Client: The target is a PRD domain-containing protein from Bacillales: MHMIEEIVREVAGPADENMSEYSECKRLMRMIESEMREKKIDIPRDRWLAICAHLLAFVRRMASGEKLPQVEAELFEEIHPEMLSLSSRVLFGEETCSQEDGTEVFLLAVHFEAIRANQGK

The starting minibinder is: MSEELKKLILKKYEEALKRYGKNPSVTPQAMLREIAKEVKEDKEKLKRLFLIAAKIDPKNEEFKKEGEEVIEELEEEIELLEELQ

A model of the two together, with the target as the first chain:
């Protein structure tokens, strides 16, 4: 059973899914699952639903060229460096992202920070 | 206090015992109080992050929802700290 496929189906719905966007979202979720498993971090189902919805929106923004407002640099200090790095690796394949891509890295990393804070570390 | 908060605090307390179990100057009550403060500080940070994220990406209703949930959880943390005084 592939939990990621169930989560994406629940969020995207069968009638509204663009197949390429669906496949890309699953790829990103598999990267997150692999990285978190290596760190021995469990992701609750409700968090997976939120991450999935976020990643679908991200994929659509990349396809359309839509840009989100810049994030103030001090806000990155609020997030654990490992969570920022994980976000950058998942979204862009790099340990650090360009300043232009920082907002996307920040937003996904907020989800990861919520996971980290609830793990008792 | 919710079961989720109770579980988180107990987990942190068990970890603290491994680090400080040989130090007689640190009482169980003092450890619990410091852990509760730490949990509250983490929630305050998450509140700020979710509310900021909701402003940046208002189409993503999950950020606003998460921020509201953290606000409710913070009310439980404040009650816990008052009980531990």
């Amino acid at each position: 059973m592939h939990m990621i496929e169930e989560i994406v189906r629940e969020v995207a719905g069968p009638a509204d899914e663009n197949m390429s966007e669906y496949s890309e979202c699953k790829r990103l979720m598999r990267m997150i699952e692999s990285e978190m498993r290596e760190k021995k971090i469990d992701i609750p189902r409700d968090r997976w639903l939120a991450i999935c919805a976020h990643l679908l929106a991200f994929v659509r923004r990349m396809a359309s060229g839509e840009k989100l407002p810049q994030v103030e640099a001090e806000l990155f200090e609020e997030i654990h460096p490992e969570m920022l790095s994980l976000s950058s690796r998942v979204l862009f394949g790099e340990e650090t992202c360009s300043q232009e891509d920082g907002t996307e890295v920040f937003l996904l990393a907020v989800h990861f920070e919520a996971i980290r804070a609830n793990q008792g570390k | 206090m919710s079961e989720e908060l109770k579980k988180l605090i107990l987990k942190k307390y068990e970890e603290a015992l491994k680090r400080y179990g040989k130090n007689p100057s640190v009482t169980p009550q003092a450890m619990l109080r410091e852990i509760a403060k730490e949990v509250k500080e983490d929630k305050e940070k998450l509140k700020r992050l979710f509310l900021i994220a909701a402003k940046i990406d208002p189409k993503n209703e999950e950020f606003k929802k998460e921020g509201e949930e953290v606000i409710e959880e913070l009310e439980e943390e404040i009650e816990l700290l008052e009980e531990l005084q």

How does it sit?

Consultant: All structures and binding outcomes here are computed, with no experiments behind them. The binder's second helix lays Leu46, Leu49, Phe50, Ile52 and Ile56 across a largely nonpolar target surface that includes Leu75, Phe106, Val110 and Ala114. On its third helix, Phe63 meets target His54, Leu107 and His111, while Glu66 forms a salt bridge with target Arg47.

Client: What does the first step do, with Glu62Phe and Glu66Phe in the third helix?

Consultant: It is predicted to improve binding, so this becomes the parent, the design that further mutations build on. Position 62 goes from grazing target Ala50 to resting against Ala53, and 66 trades its salt bridge for contact with target Ala50. Rings probably cover these small nonpolar residues better than carboxylates do, though neither mutation is tested alone.

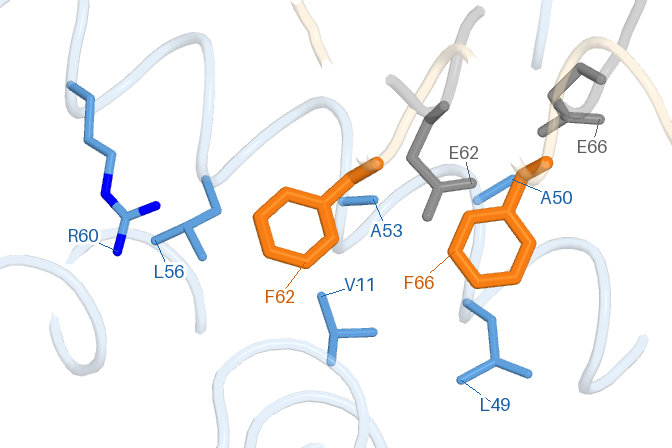
Glu62Phe and Glu66Phe, with the old binder overlaid on the new pose, showing old side chains in gray, new ones in orange and target residues, including Leu49, Ala50 and Ala53, in blue. Here and below, any dashes link polar atoms that lie close in one sampled model; only those that persist from model to model count as bonds in the text.

Client: And Leu46Phe in the second helix, with Glu73Lys in the third?

Consultant: That pair is predicted to impair binding. Phe46 keeps leucine's contacts with target Glu113 and Ala114 and adds Ala117, while the previously free position 73 brushes target Asn118. However, binder Leu8 and Lys43 lose hold of Asn118, perhaps because the larger ring disturbs the fit nearby.

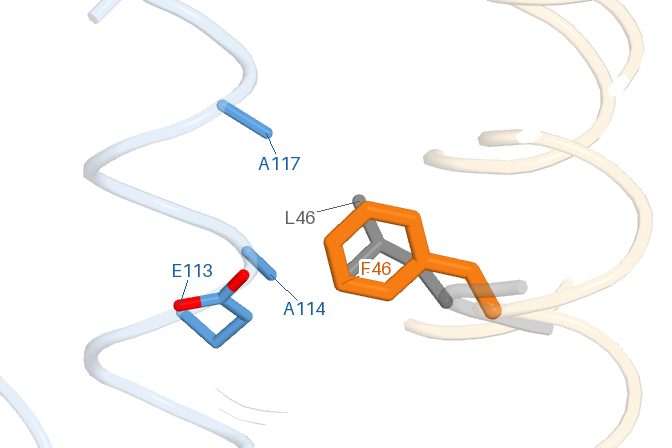
Leu46Phe beside target Glu113, Ala114 and Ala117.

Client: What about Phe50Asn with Phe66Ser?

Consultant: They are predicted to impair binding severely. The parent's rings cover target Val110, Ala114 and Ala50, which small polar side chains presumably cannot do. The variant cannot be placed reliably, so its contacts are unknown.

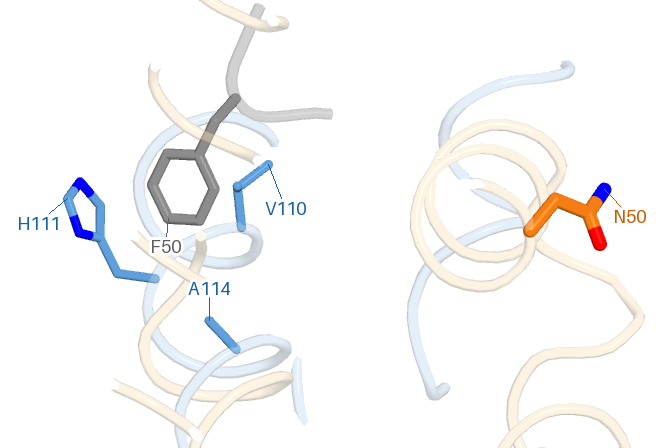
Phe50Asn, overlaid on the parent's pose, with target Val110, His111 and Ala114.

Client: How do Lys47Ala, in the second helix, and Phe66Asn fare?

Consultant: This step is predicted to impair binding greatly. Binder position 47 has no stable contact before or after. Asn66 hydrogen-bonds to target Arg47 instead of covering Ala50, and binder Leu8 and Lys43 lose target Asn118. The missing ring is the likelier cause.

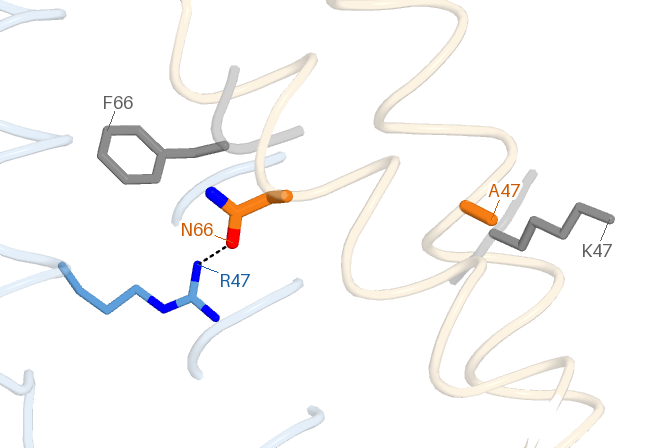
Lys47Ala and Phe66Asn with target Arg47, the old binder overlaid on the new pose.

Client: And Phe50Tyr with Glu73Asp?

Consultant: Together they are predicted to improve binding, and both join the parent. Tyr50 still lies against target Val110 and Ala114, and adds a hydrogen bond to target Arg47. Position 73 has no lasting partner either way, so the gain plausibly comes from adding a hydroxyl while keeping the ring, though that mutation is not isolated.

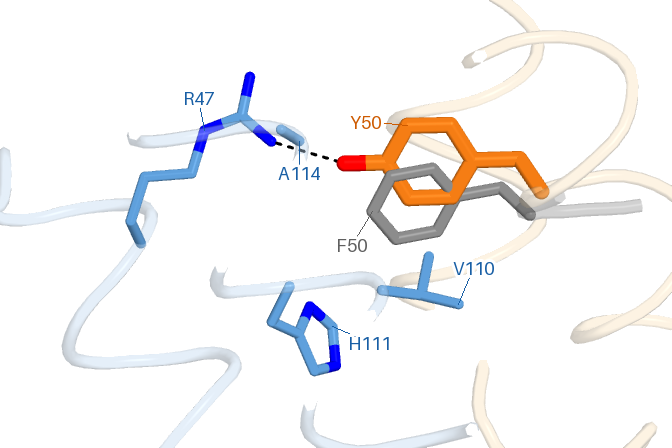
Phe50Tyr among target Arg47, Val110, His111 and Ala114.

Client: What happens with Asp42Gln and Glu44Lys, both in the second helix?

Consultant: They are predicted to impair binding. Neither original residue engages the target steadily; Gln42 now reaches target Ala117, while Lys44 stays free. The contacts don't explain this result.

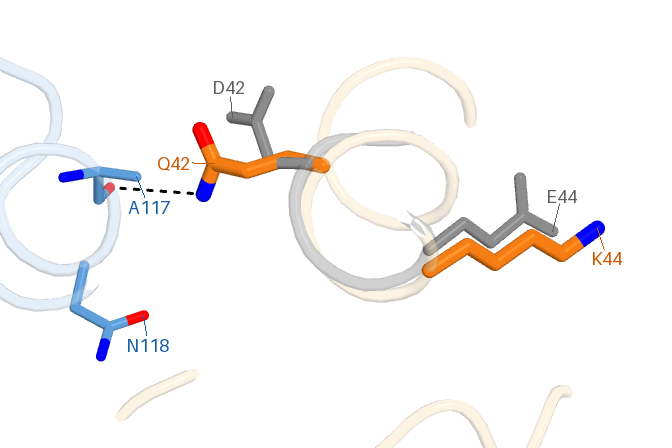
Asp42Gln and Glu44Lys with target Ala117 and Asn118.

Client: And Lys43Gln in the second helix, with Asn60Leu in the following loop?

Consultant: These are predicted to impair binding sharply. Gln43 preserves the hydrogen bond to target Asn118, but Leu60 gives up one to target His54 for contact with Ala57. That suggests the loop needs a polar side chain, although losing the lysine's charge may also matter.

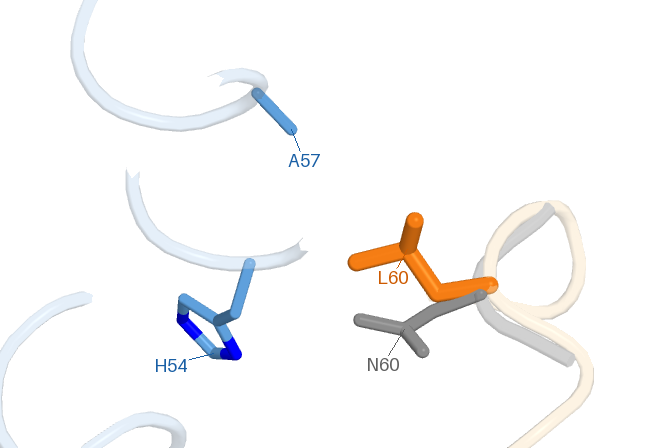
Asn60Leu near target His54 and Ala57.

Client: How about Phe62Val with Phe66Asp?

Consultant: The combination is predicted to impair binding. Val62 keeps target Ala50 and Ala53 but no longer reaches the target's Leu49. In this parent, Phe66 spans target Asp46, Arg47, Ala50 and His111. Asp66 offers only a salt bridge to that arginine, which loses its hydrogen bond with binder Tyr50. Charge pairing seems a poor substitute for broad coverage.

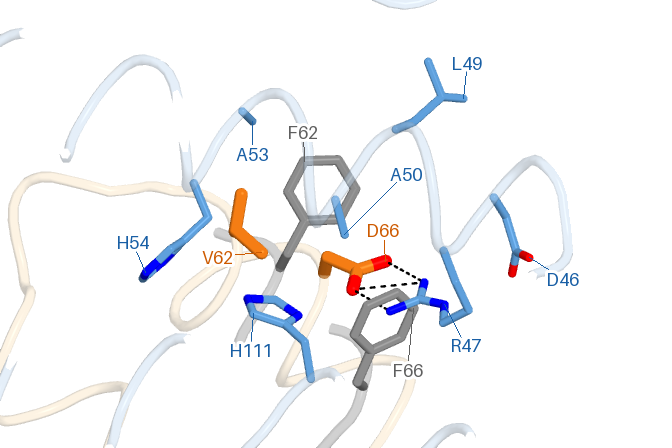
Phe62Val and Phe66Asp with target residues including Arg47, Leu49, Ala50 and Ala53.

Client: What of the binder's Leu49Lys, with Phe66His?

Consultant: They are predicted to impair binding heavily. Lys49 gains a salt bridge and a backbone hydrogen bond with target Glu78, but loses leucine's contact with target Phe106. Neighbouring binder Lys45 loses target Glu78 and Glu113, possibly through competition between the lysines. His66 keeps none of the phenylalanine's contacts.

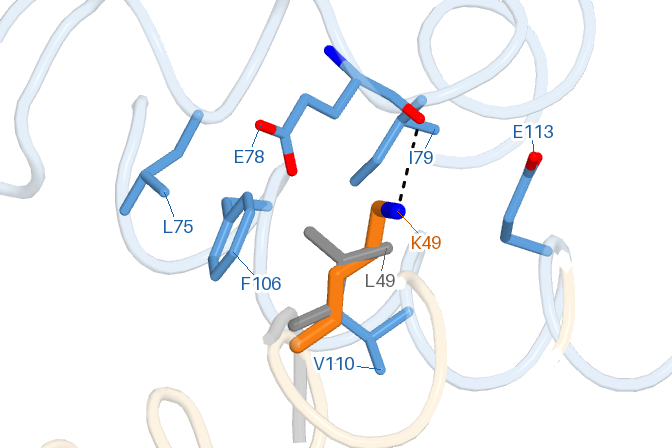
Leu49Lys amid target residues including Glu78, Ile79, Phe106 and Val110.

Client: And Lys11Pro in the first helix, with Ile52Leu in the second?

Consultant: This pair is predicted to impair binding by a wide margin. Pro11 touches target Gly120 in place of lysine's hydrogen bond to the backbone of target Gln119, and binder Leu8 loses target Asn118 and Gln119. Leu52 retains target Leu75 and Phe106. Proline lacks a backbone amide hydrogen and may distort the helix, making it the stronger suspect.

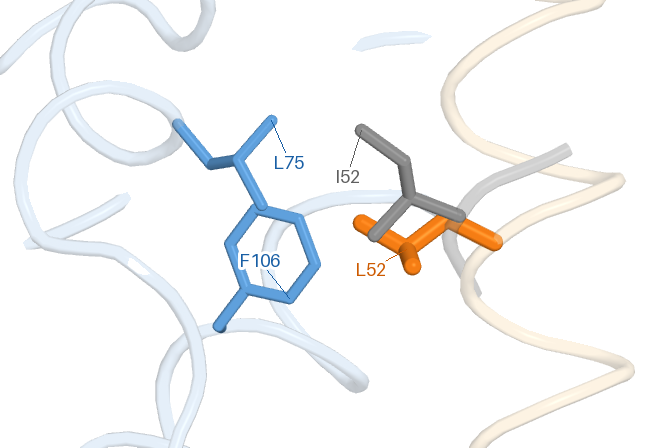
Ile52Leu against target Leu75 and Phe106.

Client: What do Leu46Tyr and Phe62Tyr do?

Consultant: They are predicted to impair binding. Tyr62 keeps the same partners, whereas position 46 shifts from target Glu113 toward Ala117, and binder Lys45 loses its salt bridge to Glu113. New bonds elsewhere, to target His111 and Arg47, apparently don't compensate. As with phenylalanine, a ring at 46 may be too bulky.

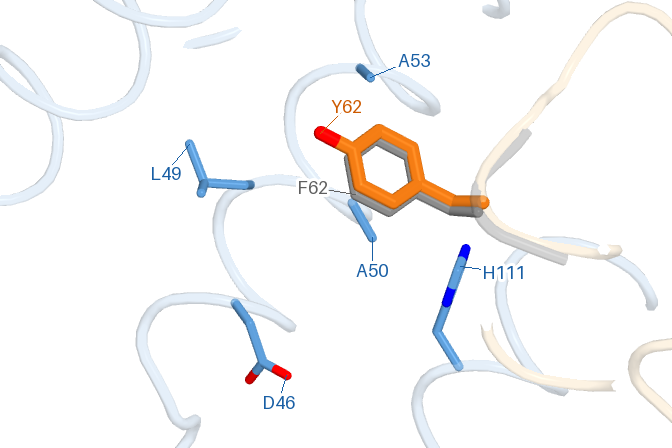
Phe62Tyr with target residues including Leu49, Ala50 and Ala53.

Client: And the binder's Leu49Ala with Ile52His?

Consultant: That step is predicted to impair binding strongly. Ala49 only skims target Glu78, Phe106 and Val110 and no longer reaches Ile79. His52 keeps target Leu75 but loses Phe106. Together they probably leave this hydrophobic patch poorly covered.

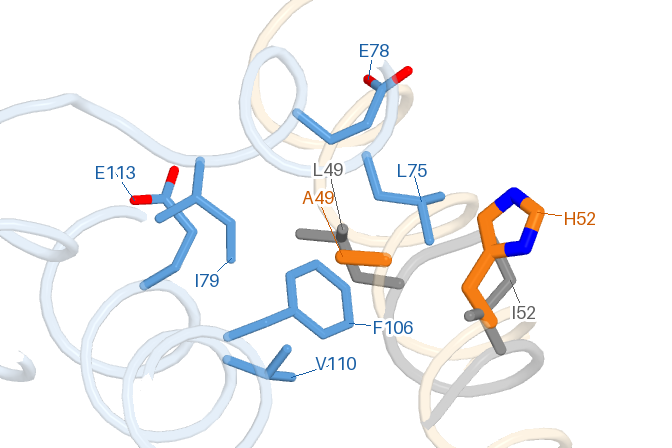
Leu49Ala and Ile52His facing target residues including Leu75, Ile79, Phe106 and Val110.

Client: How do Leu8Glu in the first helix and Ile56Tyr in the second compare with the parent?

Consultant: They are predicted to impair binding. Position 8 leaves target Asn118 and Gln119 for a salt bridge with Lys121. Position 56 leaves target Phe106 and Leu107 for Pro69, Gln70, Val71 and Thr103, suggesting that tyrosine doesn't fit where isoleucine sits. Either change could be responsible.

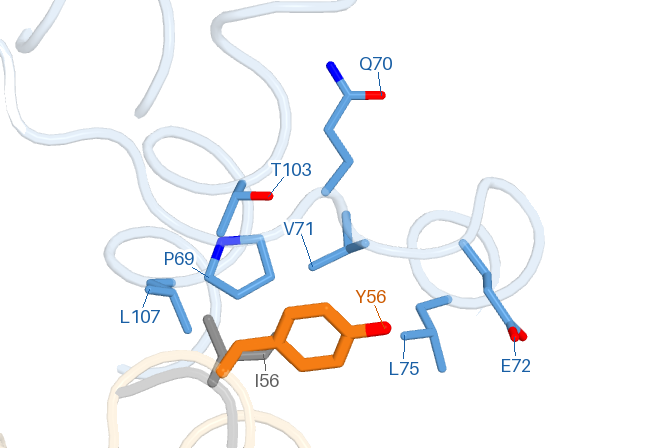
Ile56Tyr with target residues including Pro69, Val71, Thr103 and Leu107.

Client: What about Tyr50Ile and Ile52Val?

Consultant: These mutations are predicted to impair binding. Ile50 cannot hydrogen-bond to target Arg47 and makes only glancing contact with Val110 and Ala114. Val52 still meets target Leu75 and Phe106, so the loss more likely arises at 50.

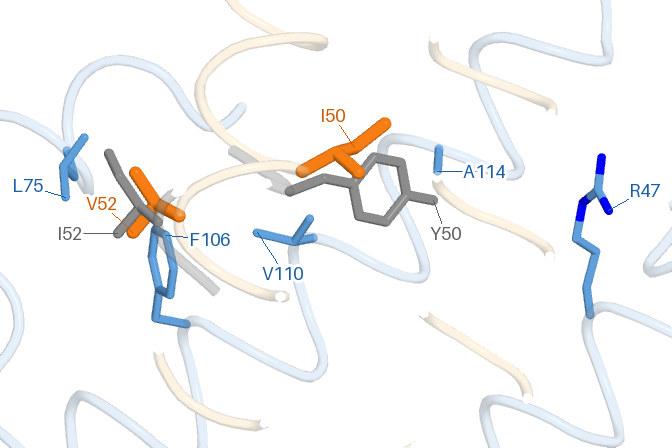
Tyr50Ile and Ile52Val with target Arg47, Leu75, Phe106, Val110 and Ala114.

Client: And Phe63Val with Phe66Ser?

Consultant: They are predicted to impair binding drastically. Neither replacement holds a stable contact, and the binder shifts position. The two rings, which share target His111 and reach His54 and Ala50 respectively, appear to anchor the third helix.

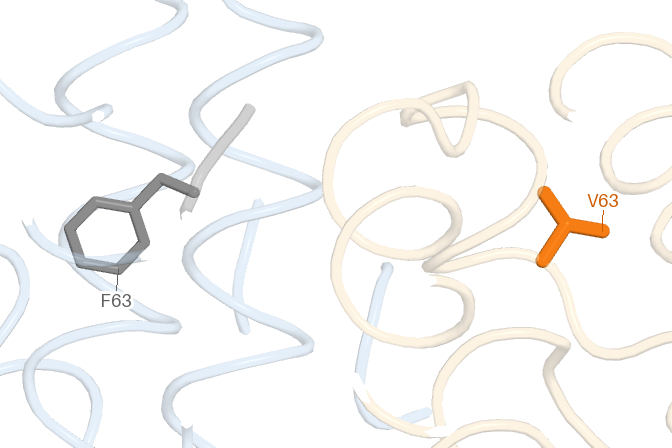
Phe63Val, with the old binder overlaid on the new pose and no target residue near enough to draw.

Client: What follows from Leu8Ile and Lys11Glu?

Consultant: The pair is predicted to impair binding. Ile8 keeps target Asn118 but loses Gln119, and Glu11 drops the hydrogen bond to that glutamine's backbone. Removing a like charge near target Lys121 seemingly doesn't make up for this.

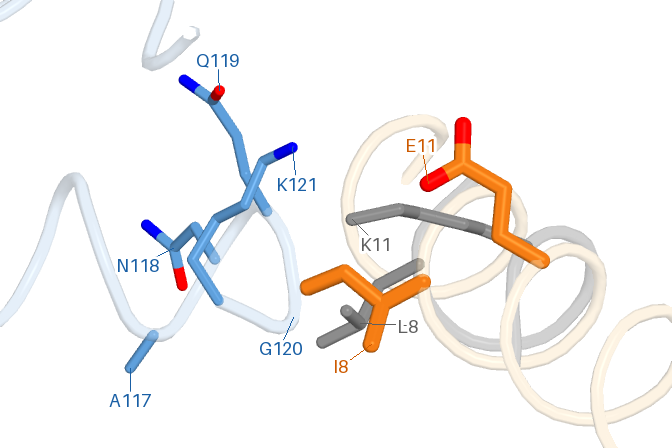
Leu8Ile and Lys11Glu beside target residues including Asn118, Gln119 and Lys121.

Client: Which design comes out best?

Consultant: The one carrying Phe50Tyr, Glu62Phe, Glu66Phe and Glu73Asp, which together are predicted to improve binding greatly over the start: MSEELKKLILKKYEEALKRYGKNPSVTPQAMLREIAKEVKEDKEKLKRLYLIAAKIDPKNEFFKKFGEEVIEDLEEEIELLEELQ

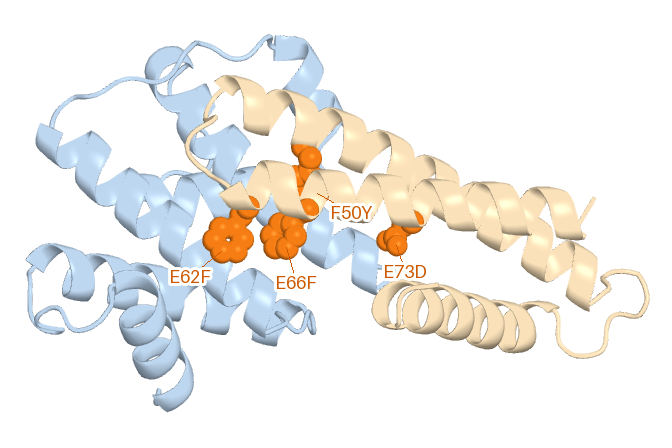
The whole final complex, with the target pale blue, the binder pale orange and side chains that differ from the start as orange spheres.

Client: So what does this target want from a binder?

Consultant: The predictions favor broad nonpolar coverage edged with polar contacts, though the paired mutations leave individual roles inferred. On the binder's third helix, that means phenylalanines at 62, 63 and 66, over target Ala50, Ala53, His54 and His111. On the second, it means aliphatic Leu46, Leu49, Ile52 and Ile56 along the surface around target Phe106, Val110 and Ala114, with Tyr50 also reaching target Arg47. At the edges, the predictions favor keeping binder Asn60 on target His54, binder Lys45 on target Glu113, and binder Leu8 and Lys11 on target Gln119.

They disfavor small or charged replacements in the nonpolar core, rings at 46 or 56, proline within the first helix, and trading the ring at 66 for a hydrogen bond or salt bridge.